The target was a response regulatory domain-containing protein from Alphaproteobacteria, and the binder was a nanobody.

Target sequence: MAASQKILLVEDEYLIRMLLEDMLDDLGYSVVGAAGSVSEASKLASSTECDVAILDVNLDGQEVFPVADILASRGLPFVFVTGYGGAGLPEQYRSRPTLQKPFQLDELSKTLDAILTQ

Starting nanobody, numbered sequentially rather than by an antibody scheme: QVQLVESGGGLVQPGGSLRLSCAASGFTVSDNIMTWVRQAPGKGPEWIAVIYGNRTGGRTDSTKGRFTISRDNAKNTLYLQMTSLKPEDTALYYCAKIKIVGDRPEIEYRGPGTQVTVSS

Structure prediction before any mutation:
């Protein structure tokens, strides 16, 4: 069997995090780190070996962009997850993949597959 | 009319097991995000487990390994298998149908719950 692709997951809402972890497990991915705050996620983003990160834009009232900056500096791909679309992203991240909540398993699969086959 | 009815709770000794059931009517469980929630006296609700889509198994919370969520789609029924029960698990357990509104989960429908009491 091929090794599972490794996911870093950043999401503060516990039920949403459980849903995402379950979807990722269904798709055959491995969640190797999870965080619910900018501080905790920044630590993981600095050191965790992962193939792609999933970043909820709003983490308990803070924006995830410092975490994205760290991942970008490491050359690690990531996708934003948001409840209100990608139009509010900083200019430097407007071309990055986004998923708008709620999304289906198929949408998550297609987005991750596209990122990981580049 | 939508209904969710839980059963299977009761008094159990520490280390024991219980299987909770949640029978649903008025909607199809497999088309929806379903959850088990518990609420102990004097505490806020805690998300325990979630299942989505046409699956028979889902994900549990940080107590994983002791609790397992499952679903029988033919019976339109959700289950919570609990093992190695501890006094801290004493709570009212209810199932709920969830919708996502913006960035947040919301309980759309819930049952009245079934009491689980873990005591010597």
């Amino acid at each position: 069997m091929a090794a599972s692709q490794k996911i870093l997951l950043v999401e503060d809402e516990y039920l949403i995090r459980m849903l995402l972890e379950d979807m990722l497990d269904d798709l055959g991915y491995s969640v190797v780190g999870a965080a619910g705050s900018v501080s905790e996620a920044s630590k993981l983003a600095s050191s965790t070996e992962c193939d792609v990160a999933i970043l909820d834009v709003n983490l308990d009232g803070q924006e995830v962009f410092p975490v994205a900056d760290i991942l970008a500096s490491r050359g690690l791909p990531f996708v934003f997850v948001t409840g209100y679309g990608g139009a509010g992203l900083p200019e430097q991240y407007r071309s990055r993949p986004t998923l708008q909540k709620p999304f289906q398993l198929d949408e998550l699969s297609k987005t991750l597959d596209a990122i990981l086959t580049q | 009319q939508v209904q969710l009815v839980e059963s299977g709770g009761g008094l159990v000794q520490p280390g024991g097991s219980l299987r909770l059931s949640c029978a649903a009517s008025g909607f199809t469980v497999s088309d929806n995000i379903m959850t088990w929630v518990r609420q102990a006296p004097g505490k806020g609700p805690e998300w325990i487990a979630v299942i989505y889509g046409n699956r028979t198994g889902g994900r549990t919370d940080s107590t994983k390994g002791r609790f397992t969520i499952s679903r029988d789609n033919a019976k339109n029924t959700l289950y919570l298998q609990m093992t190695s029960l501890k006094p801290e698990d004493t709570a009212l357990y209810y199932c709920a149908k969830i919708k996502i509104v913006g960035d947040r989960p919301e309980i759309e429908y819930r049952g009245p719950g079934t009491q689980v009491t873990v005591s010597s």

The site on the target centred on a helix presenting hydrophobic Tyr14, Leu15, Ile16, Met18, Leu19 and Met23, with acidic Glu13 at one end and Asp22 and Asp26 at the other. Beside it lay a loop carrying Gly83 and Tyr84, and the stretch from Lys101 to Leu105. The nanobody covered the helix mainly with CDR2 and framework residues, while CDR3 reached toward target Lys101. All structures and outcomes here are model predictions, and none was tested experimentally. Each variant was built on the incumbent, the best design so far, and compared with it.

With D103I and P105R in CDR3, computed binding went down sharply. Binder Asp103 had formed a salt bridge with target Lys101 and a hydrogen bond to the Gly83 backbone, while binder Pro105 had rested against target Glu13, Leu15 and Ile16. The variant could not be placed reliably. Losing the charge pair and bringing arginine to a partly hydrophobic patch were both plausible causes.

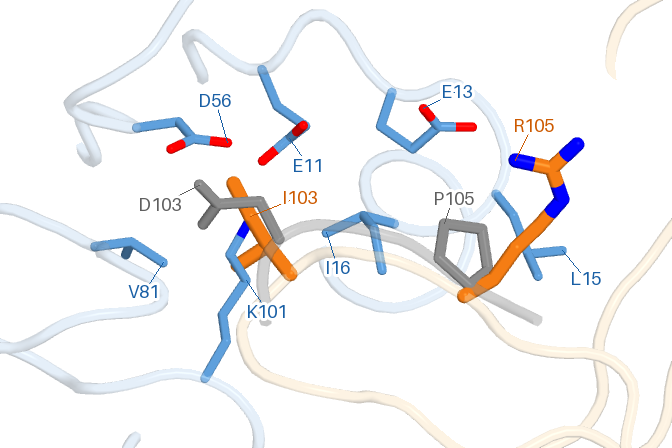
D103I and P105R are overlaid on the earlier pose near target Glu13, Leu15 and Lys101, with old side chains gray, new ones orange and target residues blue. Each close-up shows one of several predicted models, with close polar atoms joined by dashes; the text follows the consensus of the predictions, so the two can differ.

The CDR3 pair I100L and D103P weakened the modelled interaction. Proline kept contact with target Tyr84 and made a backbone hydrogen bond to Lys101, but could not replace the salt bridge. Binder Leu100 touched target Pro102 without reaching Ile16 as isoleucine had. The lost charge pair was a likely cost, although the substitutions were not separated.

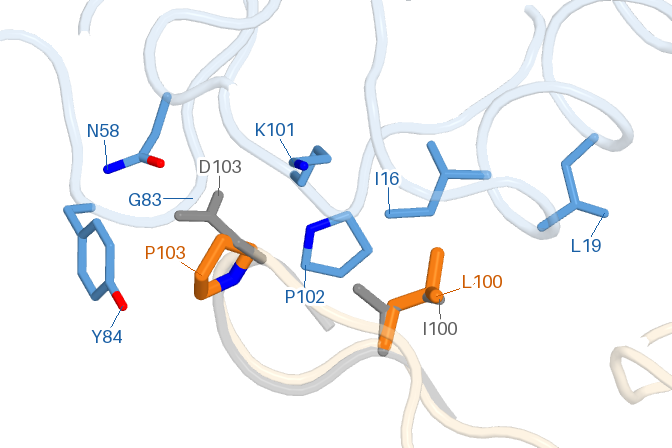
D103P and I100L are shown with target Ile16, Tyr84, Lys101 and Pro102.

The variant carrying I33L in CDR1 and I98V in CDR3 was predicted to bind more tightly and became the incumbent. Binder Val98 still lay against target Leu15, whereas Leu33 only grazed target Leu19, on which isoleucine had packed. Binder Tyr52 exchanged its contacts with target Asp22, Met23 and Asp26 for Pro102 and Gln104. The substituted residues' own contacts did not explain the gain, which may have come from this rearrangement.

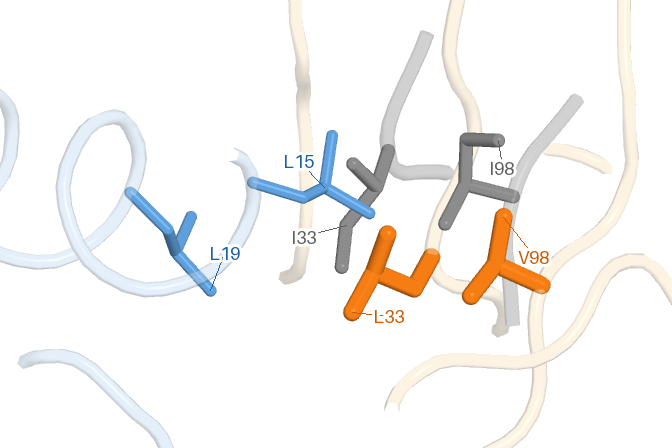
I33L and I98V are shown beside target Leu15 and Leu19.

R55Q in CDR2, together with I100L, raised computed binding, and both were carried forward. Binder residue 55 gave up salt bridges to target Asp22 and Asp26 and settled against Met23, while neighbouring binder Asn54 gained a hydrogen bond to the backbone of target Leu105. Leucine kept isoleucine's contacts with target Lys101 and Pro102. The acidic end of the helix apparently did not require a positive partner at position 55.

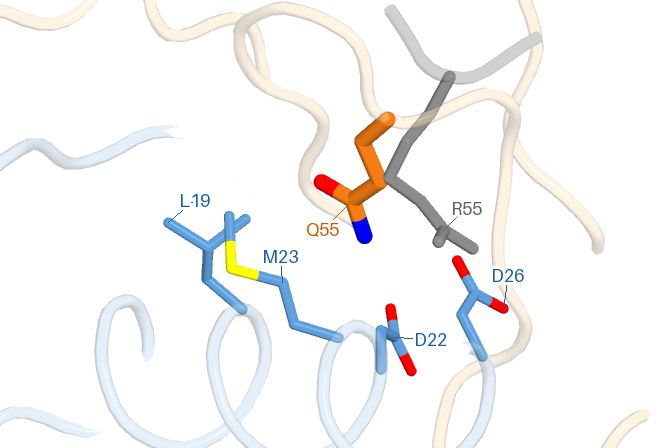
R55Q is shown with target Asp22, Met23 and Asp26.

G53I in CDR2 and L100R made the modelled interaction much weaker, leaving no dependable pose. Binder Gly53 had sat at the edge of target Gln104, where a branched side chain might not fit. Arginine would also have put a positive charge beside target Lys101, in place of leucine's nonpolar contact with that residue and Pro102.

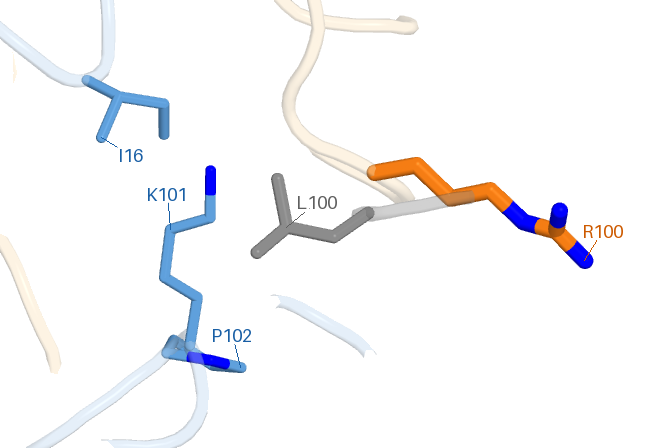
L100R is overlaid on the earlier pose beside target Ile16, Lys101 and Pro102.

Computed binding fell steeply with T35R in CDR1 and I51L in CDR2. Binder Thr35 and Ile51 had only brushed target Leu15 and Leu19, respectively, and the variant had no convincing placement. A long, charged arginine beside the hydrophobic helix face seemed a likelier problem than the conservative leucine.

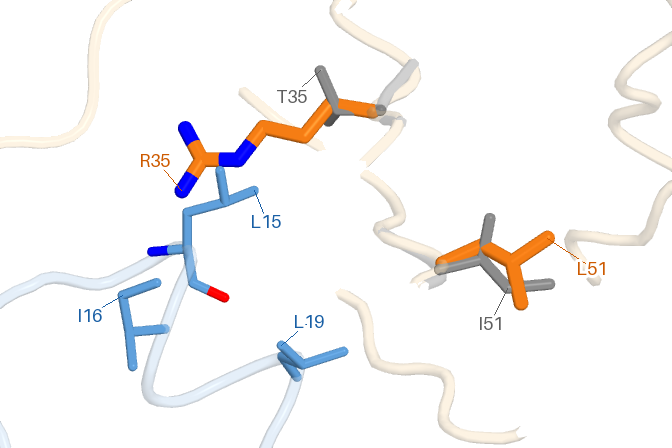
T35R and I51L are overlaid on the earlier pose near target Leu15, Ile16 and Leu19.

The variant combining G53R with R104K in CDR3 was predicted to bind more weakly. Both new residues gained contacts: binder Arg53 hydrogen-bonded to target Gln104, and binder Lys104 formed salt bridges with target Asp12 and Glu13, where arginine had hardly engaged. Elsewhere, however, binder Trp47 lost target Tyr14, binder Tyr52 lost target Phe103, and binder Asn54 lost its backbone hydrogen bond to target Gln104. The new polar contacts may have come at the expense of the overall fit.

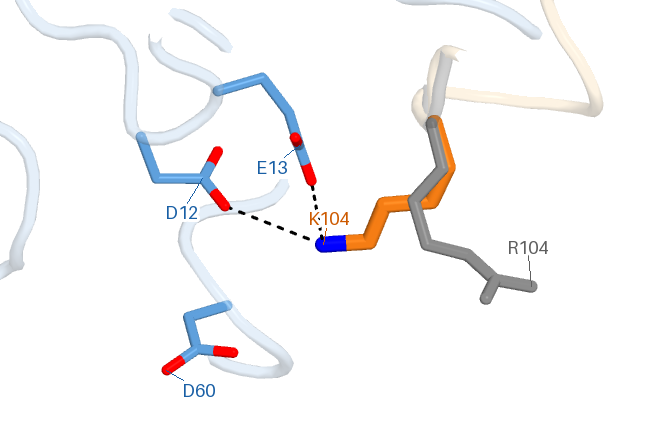
R104K is shown with target Asp12, Glu13 and Asp60.

N54G and Q55S in CDR2 strengthened the modelled interaction, giving a new incumbent. Glycine surrendered asparagine's hydrogen bonds to target Gln104 and Leu105, and serine retained the contact with target Met23. The gains appeared on either side: binder Gly53 formed a backbone-to-backbone hydrogen bond with target Leu105, and binder Thr56 bonded to target Asp22 through both backbone and side chain. Smaller residues probably let the loop seat itself with its backbone facing the target's polar groups.

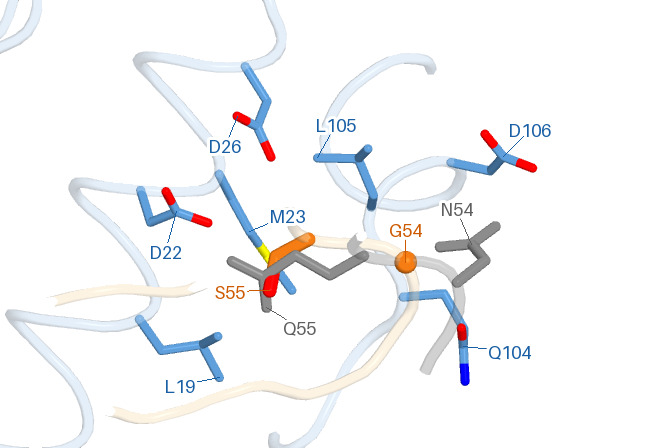
Q55S and N54G are shown with target Asp22, Met23, Asp26, Gln104 and Leu105.

Y52T and G58S, both in CDR2, sent computed binding far down, and no reliable pose emerged. Binder Tyr52 had spanned target Leu19, Pro102 and Phe103, a reach that threonine probably could not match. Binder Gly58 had lain close to target Met18 and Asp22, so adding a side chain there may also have contributed.

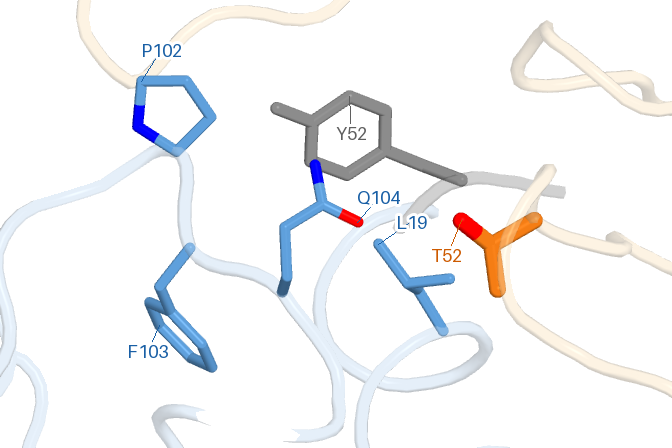
Y52T is shown with target Leu19, Pro102, Phe103 and Gln104.

With S55Q and G57D in CDR2, the nanobody was predicted to bind much more weakly. Glutamine kept the contact with target Met23 and added a hydrogen bond to Asp22. However, binder residues 56 and 57 lost their own bonds to that aspartate, and binder Gly53 lost its bond to target Leu105. Since an earlier incumbent had carried Gln55, suspicion fell mainly on Asp57, which replaced a flexible glycine with a negative charge near target Asp22 and Asp26.

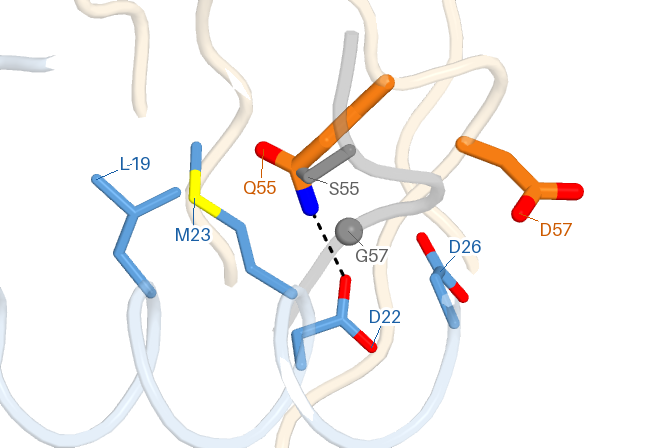
S55Q and G57D are shown with target Asp22, Met23 and Asp26.

The modelled interaction became far weaker with S55L and G58Y, and the variant had no trustworthy placement. Leucine might seem a natural partner for target Met23, which binder Ser55 had touched. Yet both substitutions added bulk where CDR2 ran along the target helix, and either could have crowded the loop away from it.

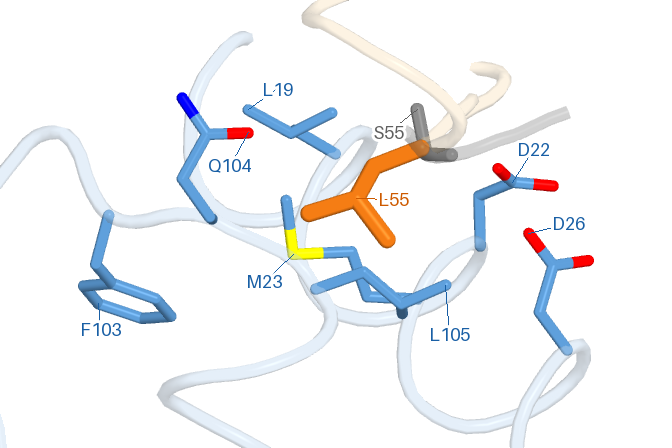
S55L is overlaid on the earlier pose among target Leu19, Met23, Asp26 and Leu105.

G54L and V98D lowered computed binding greatly. Binder Leu54 gained packing against target Leu105 and a backbone hydrogen bond to Gln104, but binder Gly53 lost its backbone bond to target Leu105. Aspartate largely gave up valine's contact with target Leu15, and binder Trp47 lost target Tyr14. A carboxylate is costly to bury beside leucine, which may have compounded the disturbance in CDR2.

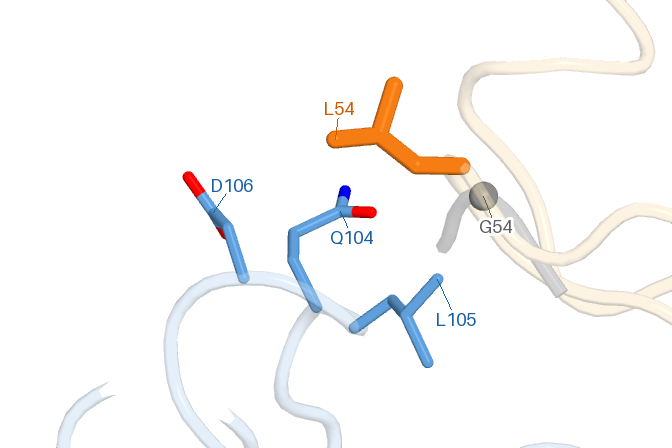
G54L is shown with target Gln104, Leu105 and Asp106.

The CDR2 variant with Y52Q and T56S was predicted to bind far more weakly. Glutamine touched target Leu19 and Met23 and hydrogen-bonded to the Phe103 backbone, but lacked the ring's packing against target Pro102 and Phe103. Binder Thr56 had bonded to both target Asp22 and Asp26, whereas serine held no steady contact despite keeping a hydroxyl. Threonine's methyl group may have helped organize the loop, though the change at 52 could also have displaced it.

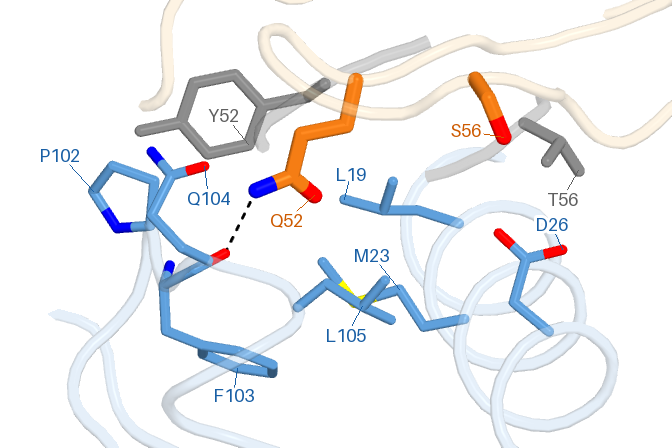
Y52Q and T56S are shown with target Leu19, Met23, Asp26, Pro102 and Phe103.

Pairing Y52Q with L100I also made the modelled interaction much weaker. Glutamine again lay against target Leu19 and Met23, while binder Ile100 kept target Pro102 and exchanged Lys101 for Ile16. Binder Gly53 and Thr56 lost their backbone bonds to target Leu105 and Asp22, respectively. This recurring disruption suggested that the tyrosine helped position the rest of CDR2.

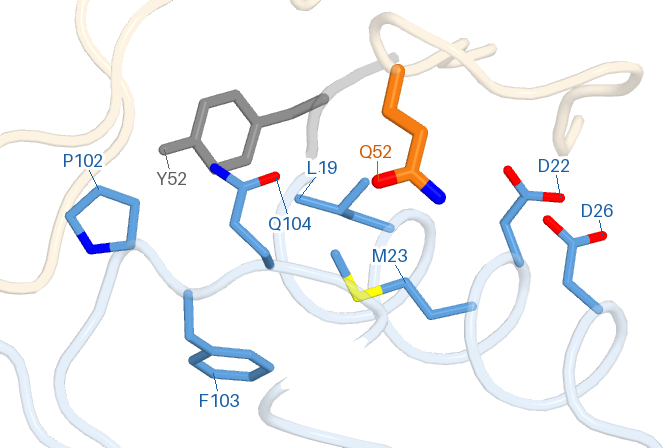
Y52Q is shown with target Leu19, Met23, Pro102 and Phe103.

Computed binding dropped heavily with S55I and the CDR3 substitution G102N. Binder Ser55 had touched target Met23, and binder Gly102 had skimmed target Gly83 and Tyr84. Without a dependable pose the cause remained unclear, but either larger residue could have crowded its loop.

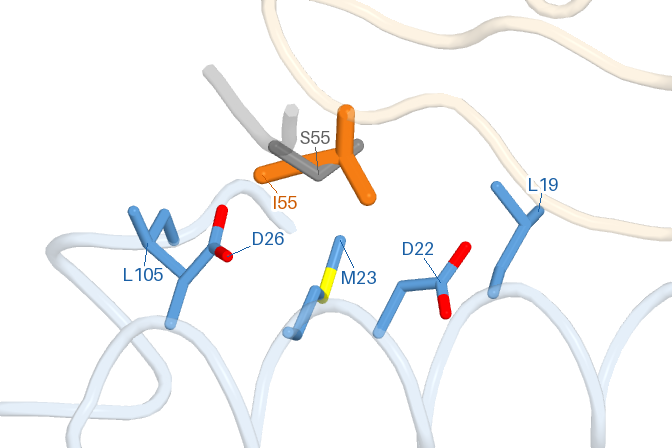
S55I is shown with target Leu19, Asp22, Met23 and Asp26.

G57H and G58H greatly weakened the modelled interaction, and the variant could not be positioned with confidence. The backbone of binder Gly57 had hydrogen-bonded to target Asp22, with Gly58 just reaching target Met18 and Asp22. Two histidine rings probably denied the loop the room or backbone shape needed for that approach.

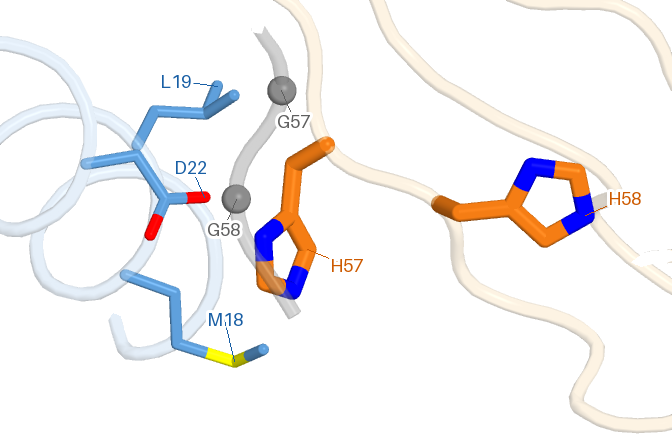
G57H and G58H are shown beside target Met18, Leu19 and Asp22.

With Y52L and G54S, computed binding went down. Leucine kept target Leu19 and picked up Met23 but left Pro102 and Phe103, while binder Ser54 remained as peripheral as glycine. Binder Gly53 lost its bond to target Leu105, and binder Ser55 lost target Met23. Hydrophobicity alone seemed not to replace the reach of the aromatic ring.

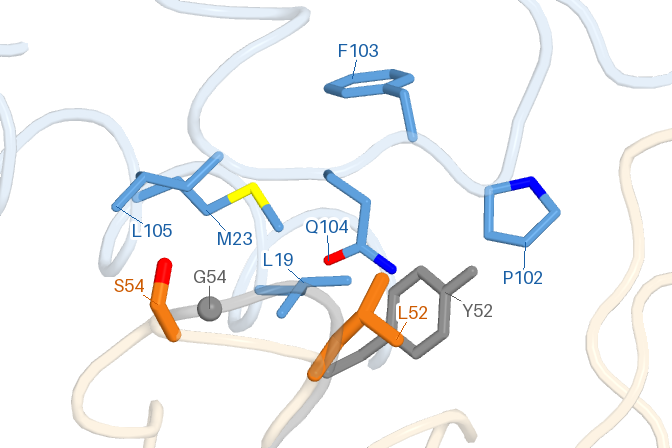
Y52L and G54S are shown with target Leu19, Met23, Pro102, Phe103 and Leu105.

T35V and L100I left computed binding essentially unchanged, so the incumbent stayed. Isoleucine preserved leucine's contacts with target Lys101 and Pro102. Binder Val35 packed against target Leu15, which threonine had only grazed, but binder Val98 lost that contact and Trp47 lost target Tyr14, perhaps an even trade. The tolerance of Ile100 here pointed to Y52Q as the main liability in their earlier pairing.

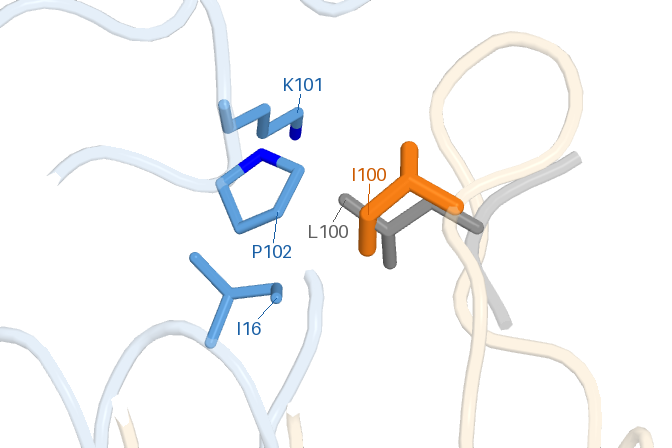
L100I is shown with target Ile16, Lys101 and Pro102.

The best design overall carried I33L, N54G, R55S, I98V and I100L relative to the start. It had a confidently modelled interface and was predicted to bind much more tightly than the starting nanobody.

Final sequence: QVQLVESGGGLVQPGGSLRLSCAASGFTVSDNLMTWVRQAPGKGPEWIAVIYGGSTGGRTDSTKGRFTISRDNAKNTLYLQMTSLKPEDTALYYCAKVKLVGDRPEIEYRGPGTQVTVSS

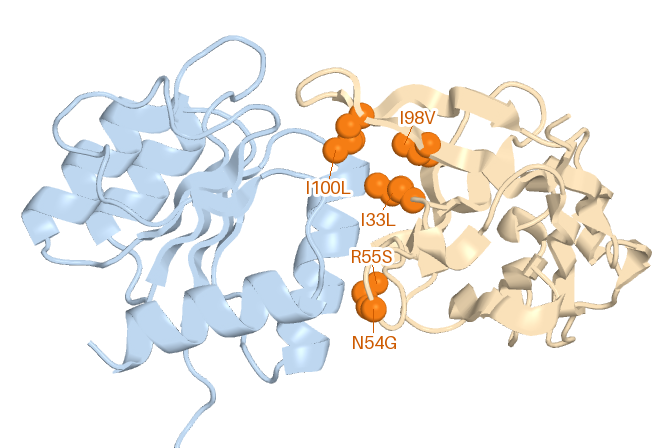
The whole final complex is shown with the target pale blue, the binder pale orange and the side chains that differ from the start as orange spheres.

Because substitutions came in pairs, preferences at single positions remained inferences. The predictions favored a hydrophobic cover for target Tyr14, Leu15, Met18 and Leu19, supplied by binder Trp47, Val50, Val98 and Pro105, with binder Tyr52 bridging from target Leu19 to Pro102 and Phe103. Beside target Lys101, they favored leucine or isoleucine at binder position 100 and a salt-bridging aspartate at 103. In CDR2 they favored a compact loop, with glycines at 53, 54, 57 and 58, serine at 55 and threonine at 56, which hydrogen-bonded to target Asp22, Asp26 and the Leu105 backbone. They disfavored added bulk in that loop, replacement of binder Tyr52, charges beside target Leu15, and new like charges near target Asp22 or Lys101. Extra side-chain contacts did not raise computed binding when they came with the loss of CDR2's backbone hydrogen bonds.